# Reshaping a nanobody against a bacterial copper-binding protein

The surface our nanobody covered, on a copper-binding protein from an Acidobacteriota bacterium, took in a proline-rich N-terminal stretch, a methionine-rich patch, and neighboring strands and loops bearing glutamates.

The target: MGPPGYPPPVMNQPYPATGIVVLINRQEGWIEINHDEIKGLMPAMQMEFWVKDKALLDNAKAGDRVDFTIIETPKGEYLTELRRATSNSPSP

The starting nanobody: QVQLVESGGSLVQPGGSLRLSCAASGRIFDDYTMGWFRQAPGKEREFVAAIKLSTGSKNYADSAKGRFTLSRDNTKNTVYLQMNSLKPDDTAVYYCAAAETPSSYFYDGQELYWGQGTQVTVSS

Computed backbone of the complex, before any changes:
């Protein structure tokens, strides 16, 4: 059986990430993102991230490409920074 | 120790559906992540989907999203993979995996439990 290919996660350190927002649930405080590979942590996948500060969820909407930061905790991954990457849109 | 037994693999036609099961024996704690990988002949094992047992949070690889759904039954220590809209490219041996980890994914060097695999073949 081949290994997963990722080192052990480092608790409470920030991991920068990028992806496309799929769904936002502001009432419950989570965001679903179809994210690119998070270097050193996990491959590209679609997953839910909890937030400590629900105000972060006002920074994006479904369909946006975003830059974000997560941390690993004993309760899972949660998102600590979130920013729209609209300046990366291609132009003719 | 944890032992994993997959079942439900079969031959199906393109567009069909199939439900895989992974039954865990032994004690699975809330801080486990369980998931599915697959390996087609001549290819490396690739991630399909996983669920973090403490939160029920689910993760899907690009190849699975929108078509596959993970669920679990706490009363039976069983995780299910419902596979819809199956394509020939989904043909593979599907392996259940489990690890004690706070992560929604897996990492090298952790004590990772694997099942023996169940064959899924999508062919007309």

All structures and binding effects here were computed, and none was measured in an experiment. Numbering runs sequentially along each chain, without an antibody scheme. Every swap was made in the binder, and each mutant was compared with the parent sequence, meaning the best design up to that point.

## 1. F29D

We began in CDR1, where F29 had no lasting hold on the target. Following F29D, the complex showed impaired binding in the prediction. The aspartate found no partner either, and distant contacts rearranged, including the loss of binder S103's hydrogen bond to target E77. Nothing local explained the result.

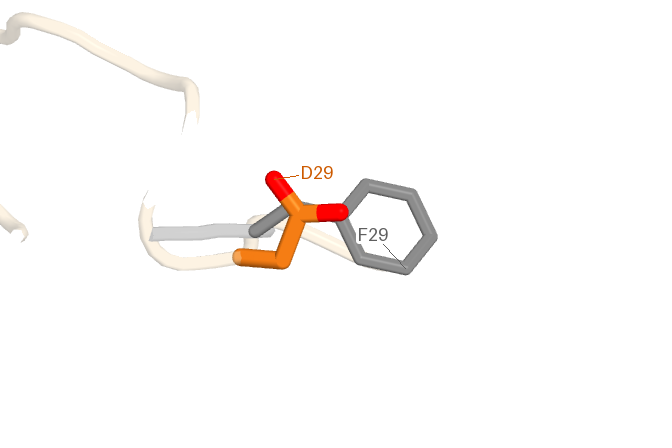
F29D, with the old binder laid onto the new pose and no target residue near enough to draw; close-ups show old side chains gray, new ones orange and target residues blue. Throughout, dashed lines are the polar contacts of just the one model drawn; the text counts only contacts that most of the models share.

## 2. Y105I

In CDR3, Y105 lay against target P4, Y6, M42, P43 and M45. The swap to isoleucine was flagged as probably neutral for predicted affinity, and we kept the parent. I105 settled among target M42, M45 and M47, suggesting that this greasy patch could take an aliphatic side chain as readily as a ring.

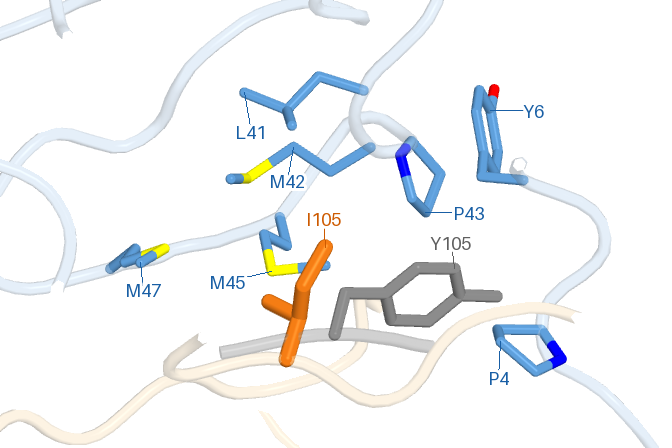
Y105I among target P4, Y6, M42, M45 and M47.

## 3. P102R/S104A/D108Y

Within CDR3, P102 touched target P74, S104 met M47 and hydrogen-bonded to E77, and D108 bonded to the G5–Y6 backbone. Predicted binding under these swaps was severely impaired. No reliable pose emerged, so we could not apportion blame.

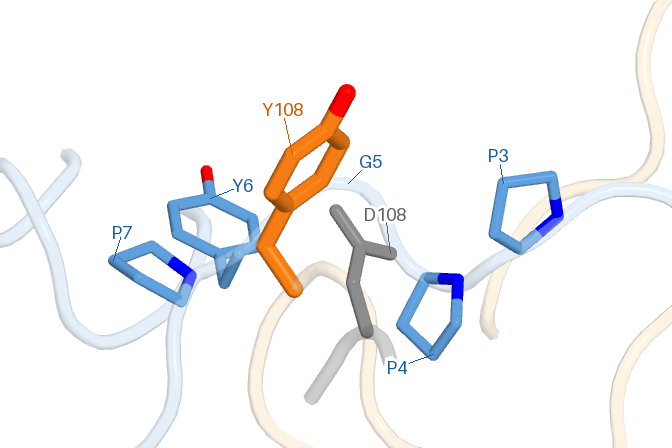
D108Y, laid onto the parent's pose, near target P4, G5 and Y6.

## 4. N59D/S104V/L112D

N59 in CDR2 rested on target M45 and M47, S104 held target E77, and L112 in CDR3 grazed target P4. Following these swaps, modelled binding fell sharply, and the binder could not be placed with confidence. A carboxylate beside methionines might have been costly, but it was not tested alone.

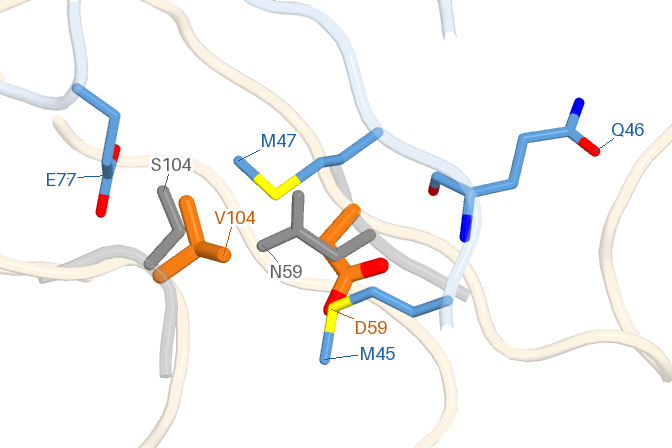
N59D and S104V with target M45, M47 and E77.

## 5. Y107I

The CDR3 ring of Y107 lay along target P7, P8 and P9. Replacing it with isoleucine raised a flag for a large predicted affinity loss, with no trustworthy pose. Aromatic faces stack well on prolines, and a branched side chain probably could not supply that flat surface.

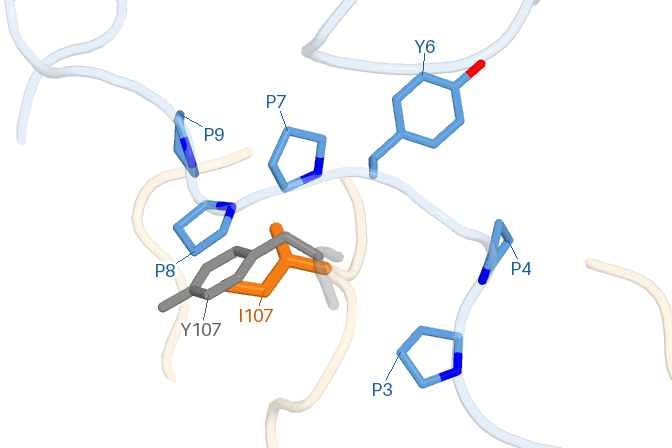
Y107I beside target P7, P8 and P9.

## 6. T55R/S57Q/Y105I/D108A

In CDR2, T55 and S57 only brushed target K75 and E48, respectively. Y105 covered the methionine patch, and D108 held the target's G5–Y6 backbone. Predicted binding under this combination improved, and it became the parent sequence.

R55 now lay on target W50 and hydrogen-bonded to Y78, while Q57 bonded to target E77 and the E48 backbone. I105 touched target M42, and A108 kept the main-chain bond to target Y6. The longer reach of CDR2 plausibly helped, though no swap could claim the gain alone.

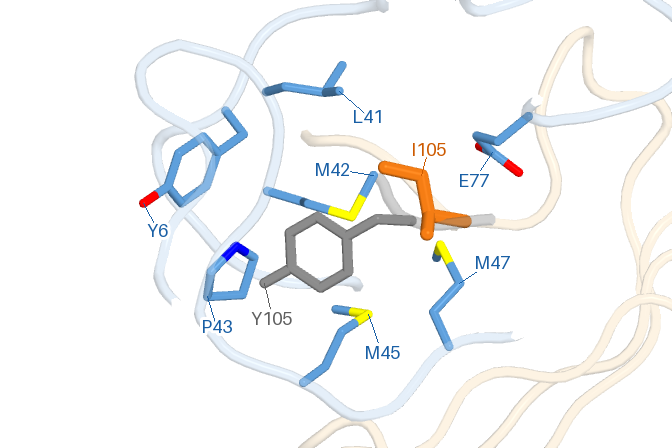
Y105I near target M42, M45 and M47.

## 7. S54G/P102R/S104L

S54 in CDR2 had no regular partner, P102 now touched target M11, and S104 bonded to target E77. Following the swaps, the complex showed greatly impaired predicted binding and no dependable pose. P102R had also appeared in mutant 3, making it a suspect, though always in company.

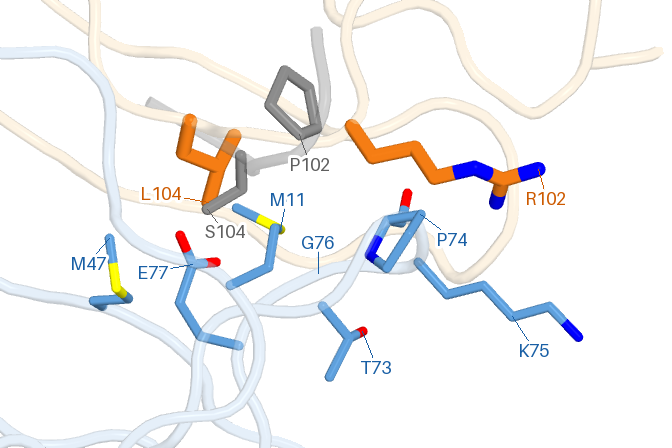
P102R and S104L, laid onto the parent's pose, near target M11, P74 and E77.

## 8. S54D/R55H/S103I/S104R

S54 was free, R55 engaged target W50 and Y78, S103 skimmed target P9, E72, T73 and E77, and S104 held target E77. The flag here was a predicted affinity loss. H55 stayed on W50 without bonding to Y78, I103 touched target M11, and R104 kept only a backbone bond to E77. The missing hydrogen bonds may have contributed.

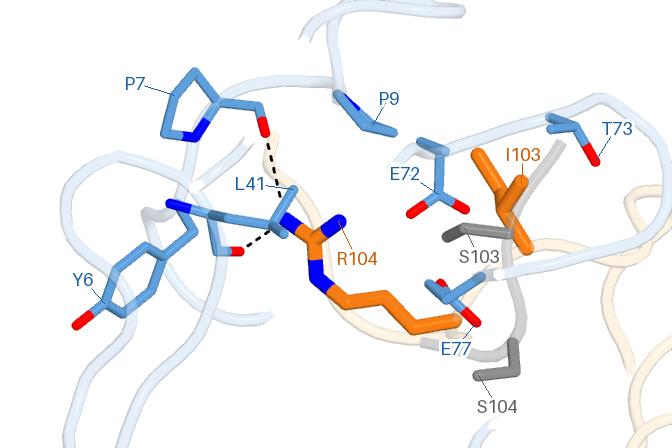
S104R and S103I with target P9, E72, T73 and E77.

## 9. P102T

P102 rested on target M11. Modelled binding under P102T was preserved, and the parent stayed. Threonine touched target P74 instead, apparently an even trade.

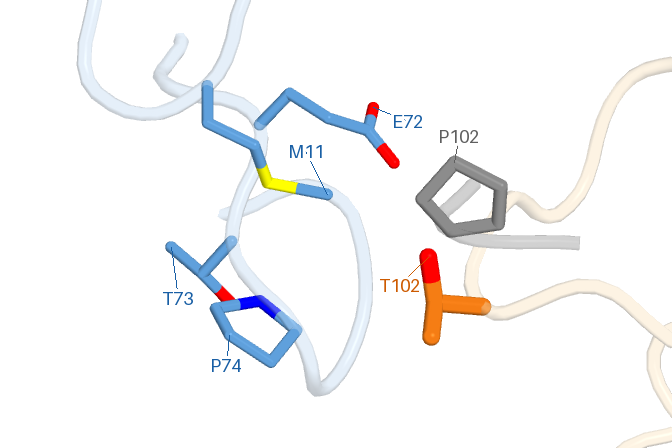
P102T near target M11 and P74.

## 10. A108Y

A108 paired its backbone with that of target Y6. Following A108Y, computed binding weakened. The tyrosine kept that bond and added packing on target P4, so the contacts did not account for the loss.

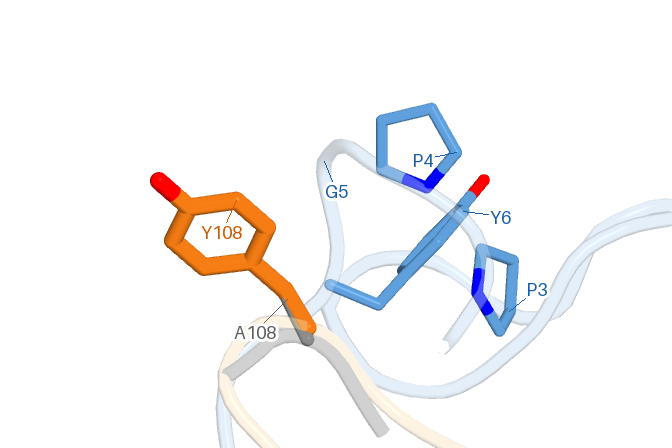
A108Y beside target P4, G5 and Y6.

## 11. S103I

S103 lightly touched target P9, E72, T73 and E77. Isoleucine here was flagged as making little difference to predicted affinity, and was not kept. I103 grazed target M47 and E77 as the pose shifted. Binder Y107 left the target's prolines for M42, and binder S104 gained a bond to target E72, changes that may have offset each other.

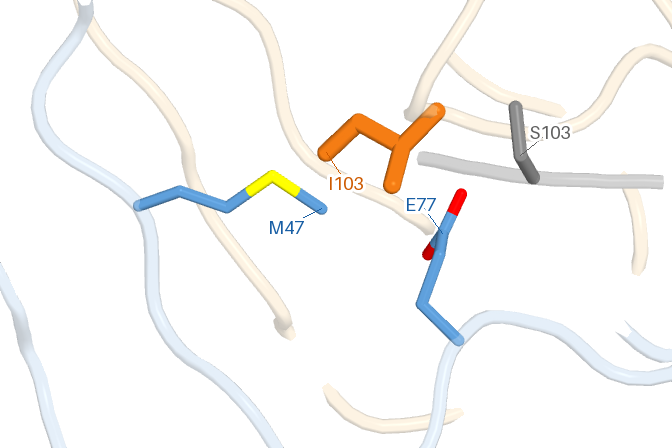
S103I, with the old binder laid onto the new pose, near target M47 and E77.

## 12. S54G

S54 made no persistent contact with the target. Predicted binding under S54G improved, giving us a new parent sequence. Glycine made no steady contact either, so any explanation was indirect: its backbone freedom may have helped CDR2 position the neighboring R55.

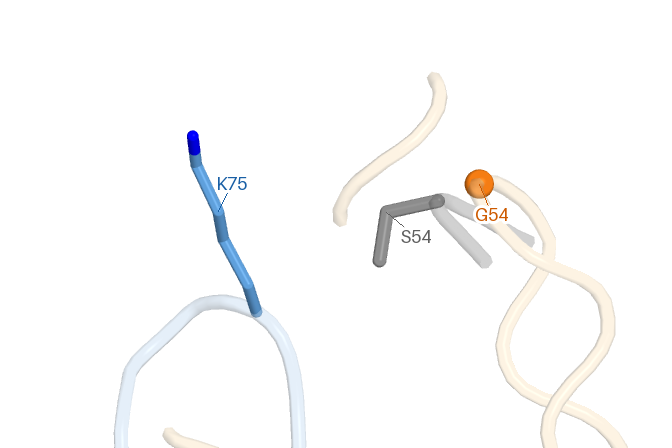
S54G near target K75.

## 13. R55V/P102V/S103D/I105L

In this parent, R55 held target W50 and Y78, P102 touched P9 and M11, S103 bonded to E72 and E77, and I105 met M42. Following the swaps, predicted binding dropped steeply, leaving no credible pose. An aspartate facing target glutamates could have been repelled, although the other swaps clouded that inference.

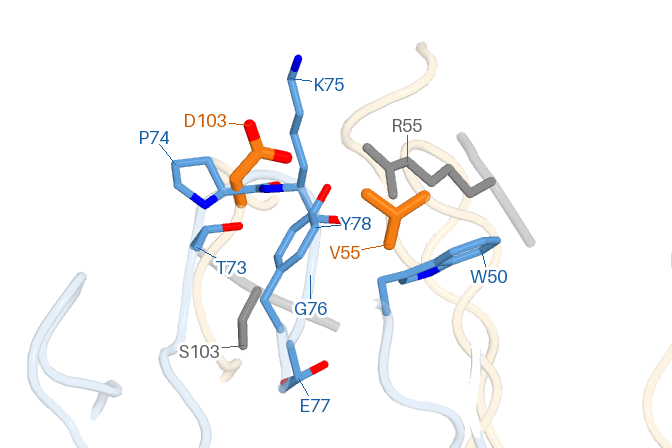
S103D and R55V, laid onto the parent's pose, with target W50, E77 and Y78.

## 14. R55Y/G56D/S104P

R55 engaged target W50 and Y78, G56 just reached target E48, and S104 bonded to target E77. This mutant was flagged for a major loss of predicted affinity, and its placement was uncertain. Proline lacks a backbone NH to offer E77, and D56 could have brought like charges together, but neither swap was isolated.

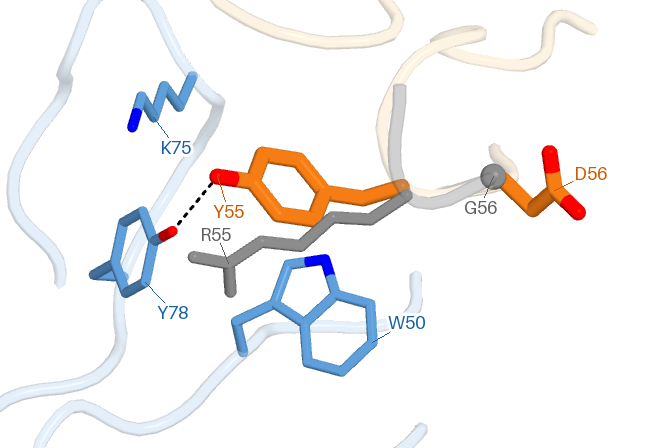
R55Y and G56D near target W50, K75 and Y78.

## 15. R55Y

Next R55, with its contacts to target W50 and Y78, was changed alone. Modelled binding under R55Y was badly impaired. Tyrosine packed against target W50, K75 and Y78 and made a main-chain bond to K75, but the hydrogen bond to Y78 vanished, as did binder S103's bond to target E77. Arginine's charge and hydrogen bonding beside aromatic rings apparently mattered more than extra packing.

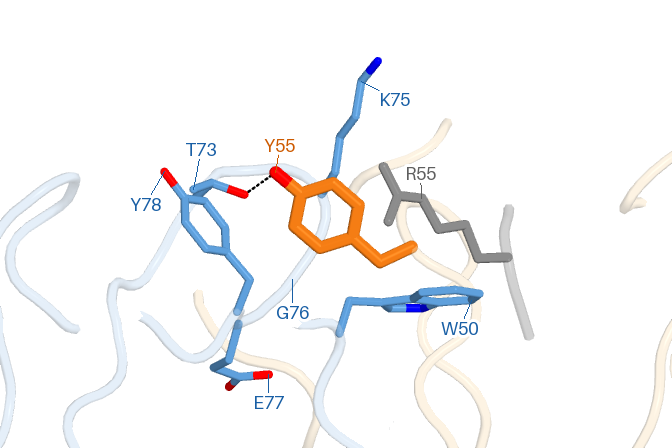
R55Y among target W50, K75 and Y78.

## 16. K52D/N59W/S104R

K52 in CDR2 bonded to the target's P74 backbone and touched K75, N59 lay on target M45 and M47, and S104 held target E77. Following these swaps, the complex showed much weaker predicted binding.

D52 lost its partners and W59 retained only M47. R104 formed a salt bridge with E77 and bonded to the target's E48 backbone, while binder Q57 and K58 lost hydrogen bonds to that same residue. The arginine may have displaced CDR2's grip, though the swaps could not be separated.

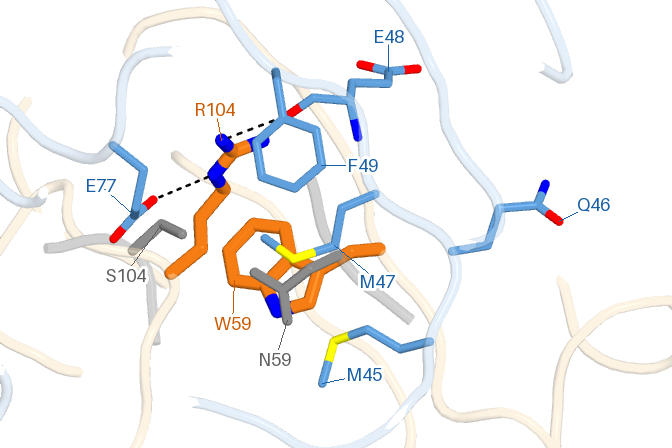
S104R and N59W with target M45, M47, E48 and E77.

## 17. F29D/P102T/S104A

F29 still had no partner, P102 touched target P9 and M11, and S104 made both backbone and side-chain bonds to target E77. The flag was a predicted affinity gain, and this became the parent sequence.

T102 packed on target P74 and paired backbones with G76. A104 retained the backbone bond to E77, binder I105 picked up target M47, and D29 stayed out of contact. The serine hydroxyl thus seemed dispensable. On earlier parents, F29D alone had hurt and P102T alone had been neutral, so the gain probably depended on context.

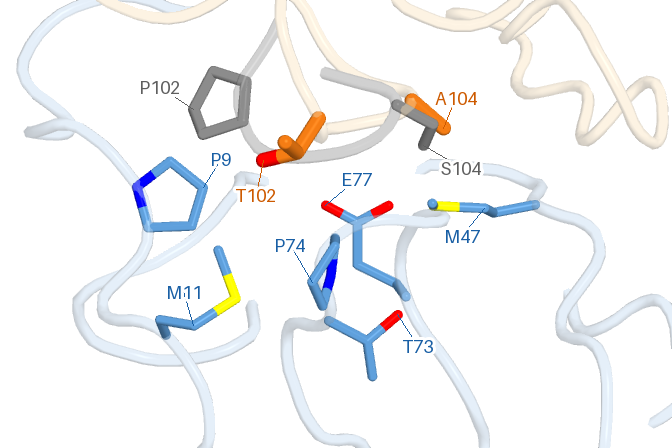
P102T and S104A near target M47, P74 and E77.

## 18. G56A/Q57Y/N59R/I105P

G56 grazed target E48, while Q57 touched target M47, W50 and E77 and bonded to the E48 and E77 backbones. N59 and I105 shared the methionine patch. Predicted binding under these swaps was heavily impaired.

A56 still only grazed E48. Y57 engaged W50 but gave up the E48 bond, R59 lost M45, and P105 lost M47. Binder K58's salt bridge to target E48 also disappeared, suggesting damage spread across the interface.

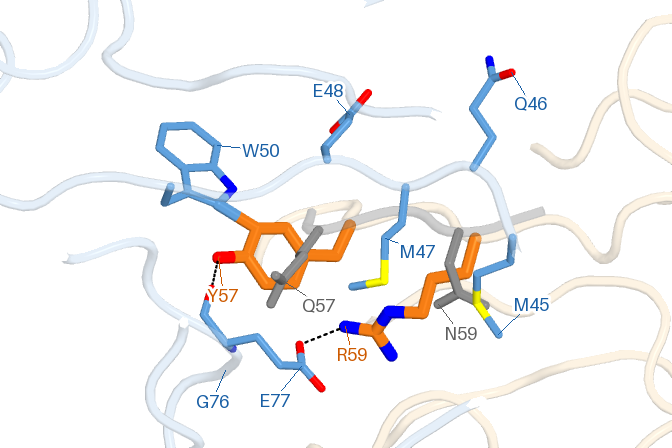
Q57Y and N59R with target M45, M47, E48 and W50.

## What the predictions favored

Mutant 17 was the best overall, carrying F29D/S54G/T55R/S57Q/P102T/S104A/Y105I/D108A. It had a confidently modelled interface and far better predicted binding than the start.

Its sequence: QVQLVESGGSLVQPGGSLRLSCAASGRIDDDYTMGWFRQAPGKEREFVAAIKLGRGQKNYADSAKGRFTLSRDNTKNTVYLQMNSLKPDDTAVYYCAAAETTSAIFYAGQELYWGQGTQVTVSS

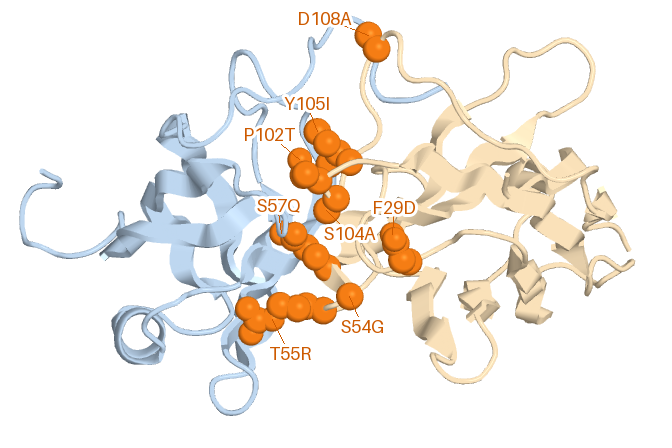
The final complex, with the target pale blue, the binder pale orange and side chains that differ from the start as orange spheres.

In CDR2, the predictions favored glycine at 54, arginine at 55 against target W50 and Y78, and glutamine at 57 bonding to the target backbone. K58 supplied a salt bridge to target E48. Framework Y60 and K65, never varied, held target Q46 and N34.

In CDR3, they favored small residues at 102–104, with hydrogen bonds to target G76 and E77. An isoleucine at 105, joined by binder N59, suited the target's methionines. The target's prolines called for an aromatic ring at 107, and alanine at 108 sufficed for backbone pairing with target Y6.

The clearest things to avoid were tyrosine at 55 or 108 and isoleucine at 107. Arginine at 102, anything bulkier than serine at 104, replacements for N59 and new acids near the target's glutamates were also disfavored, though only ever in combinations.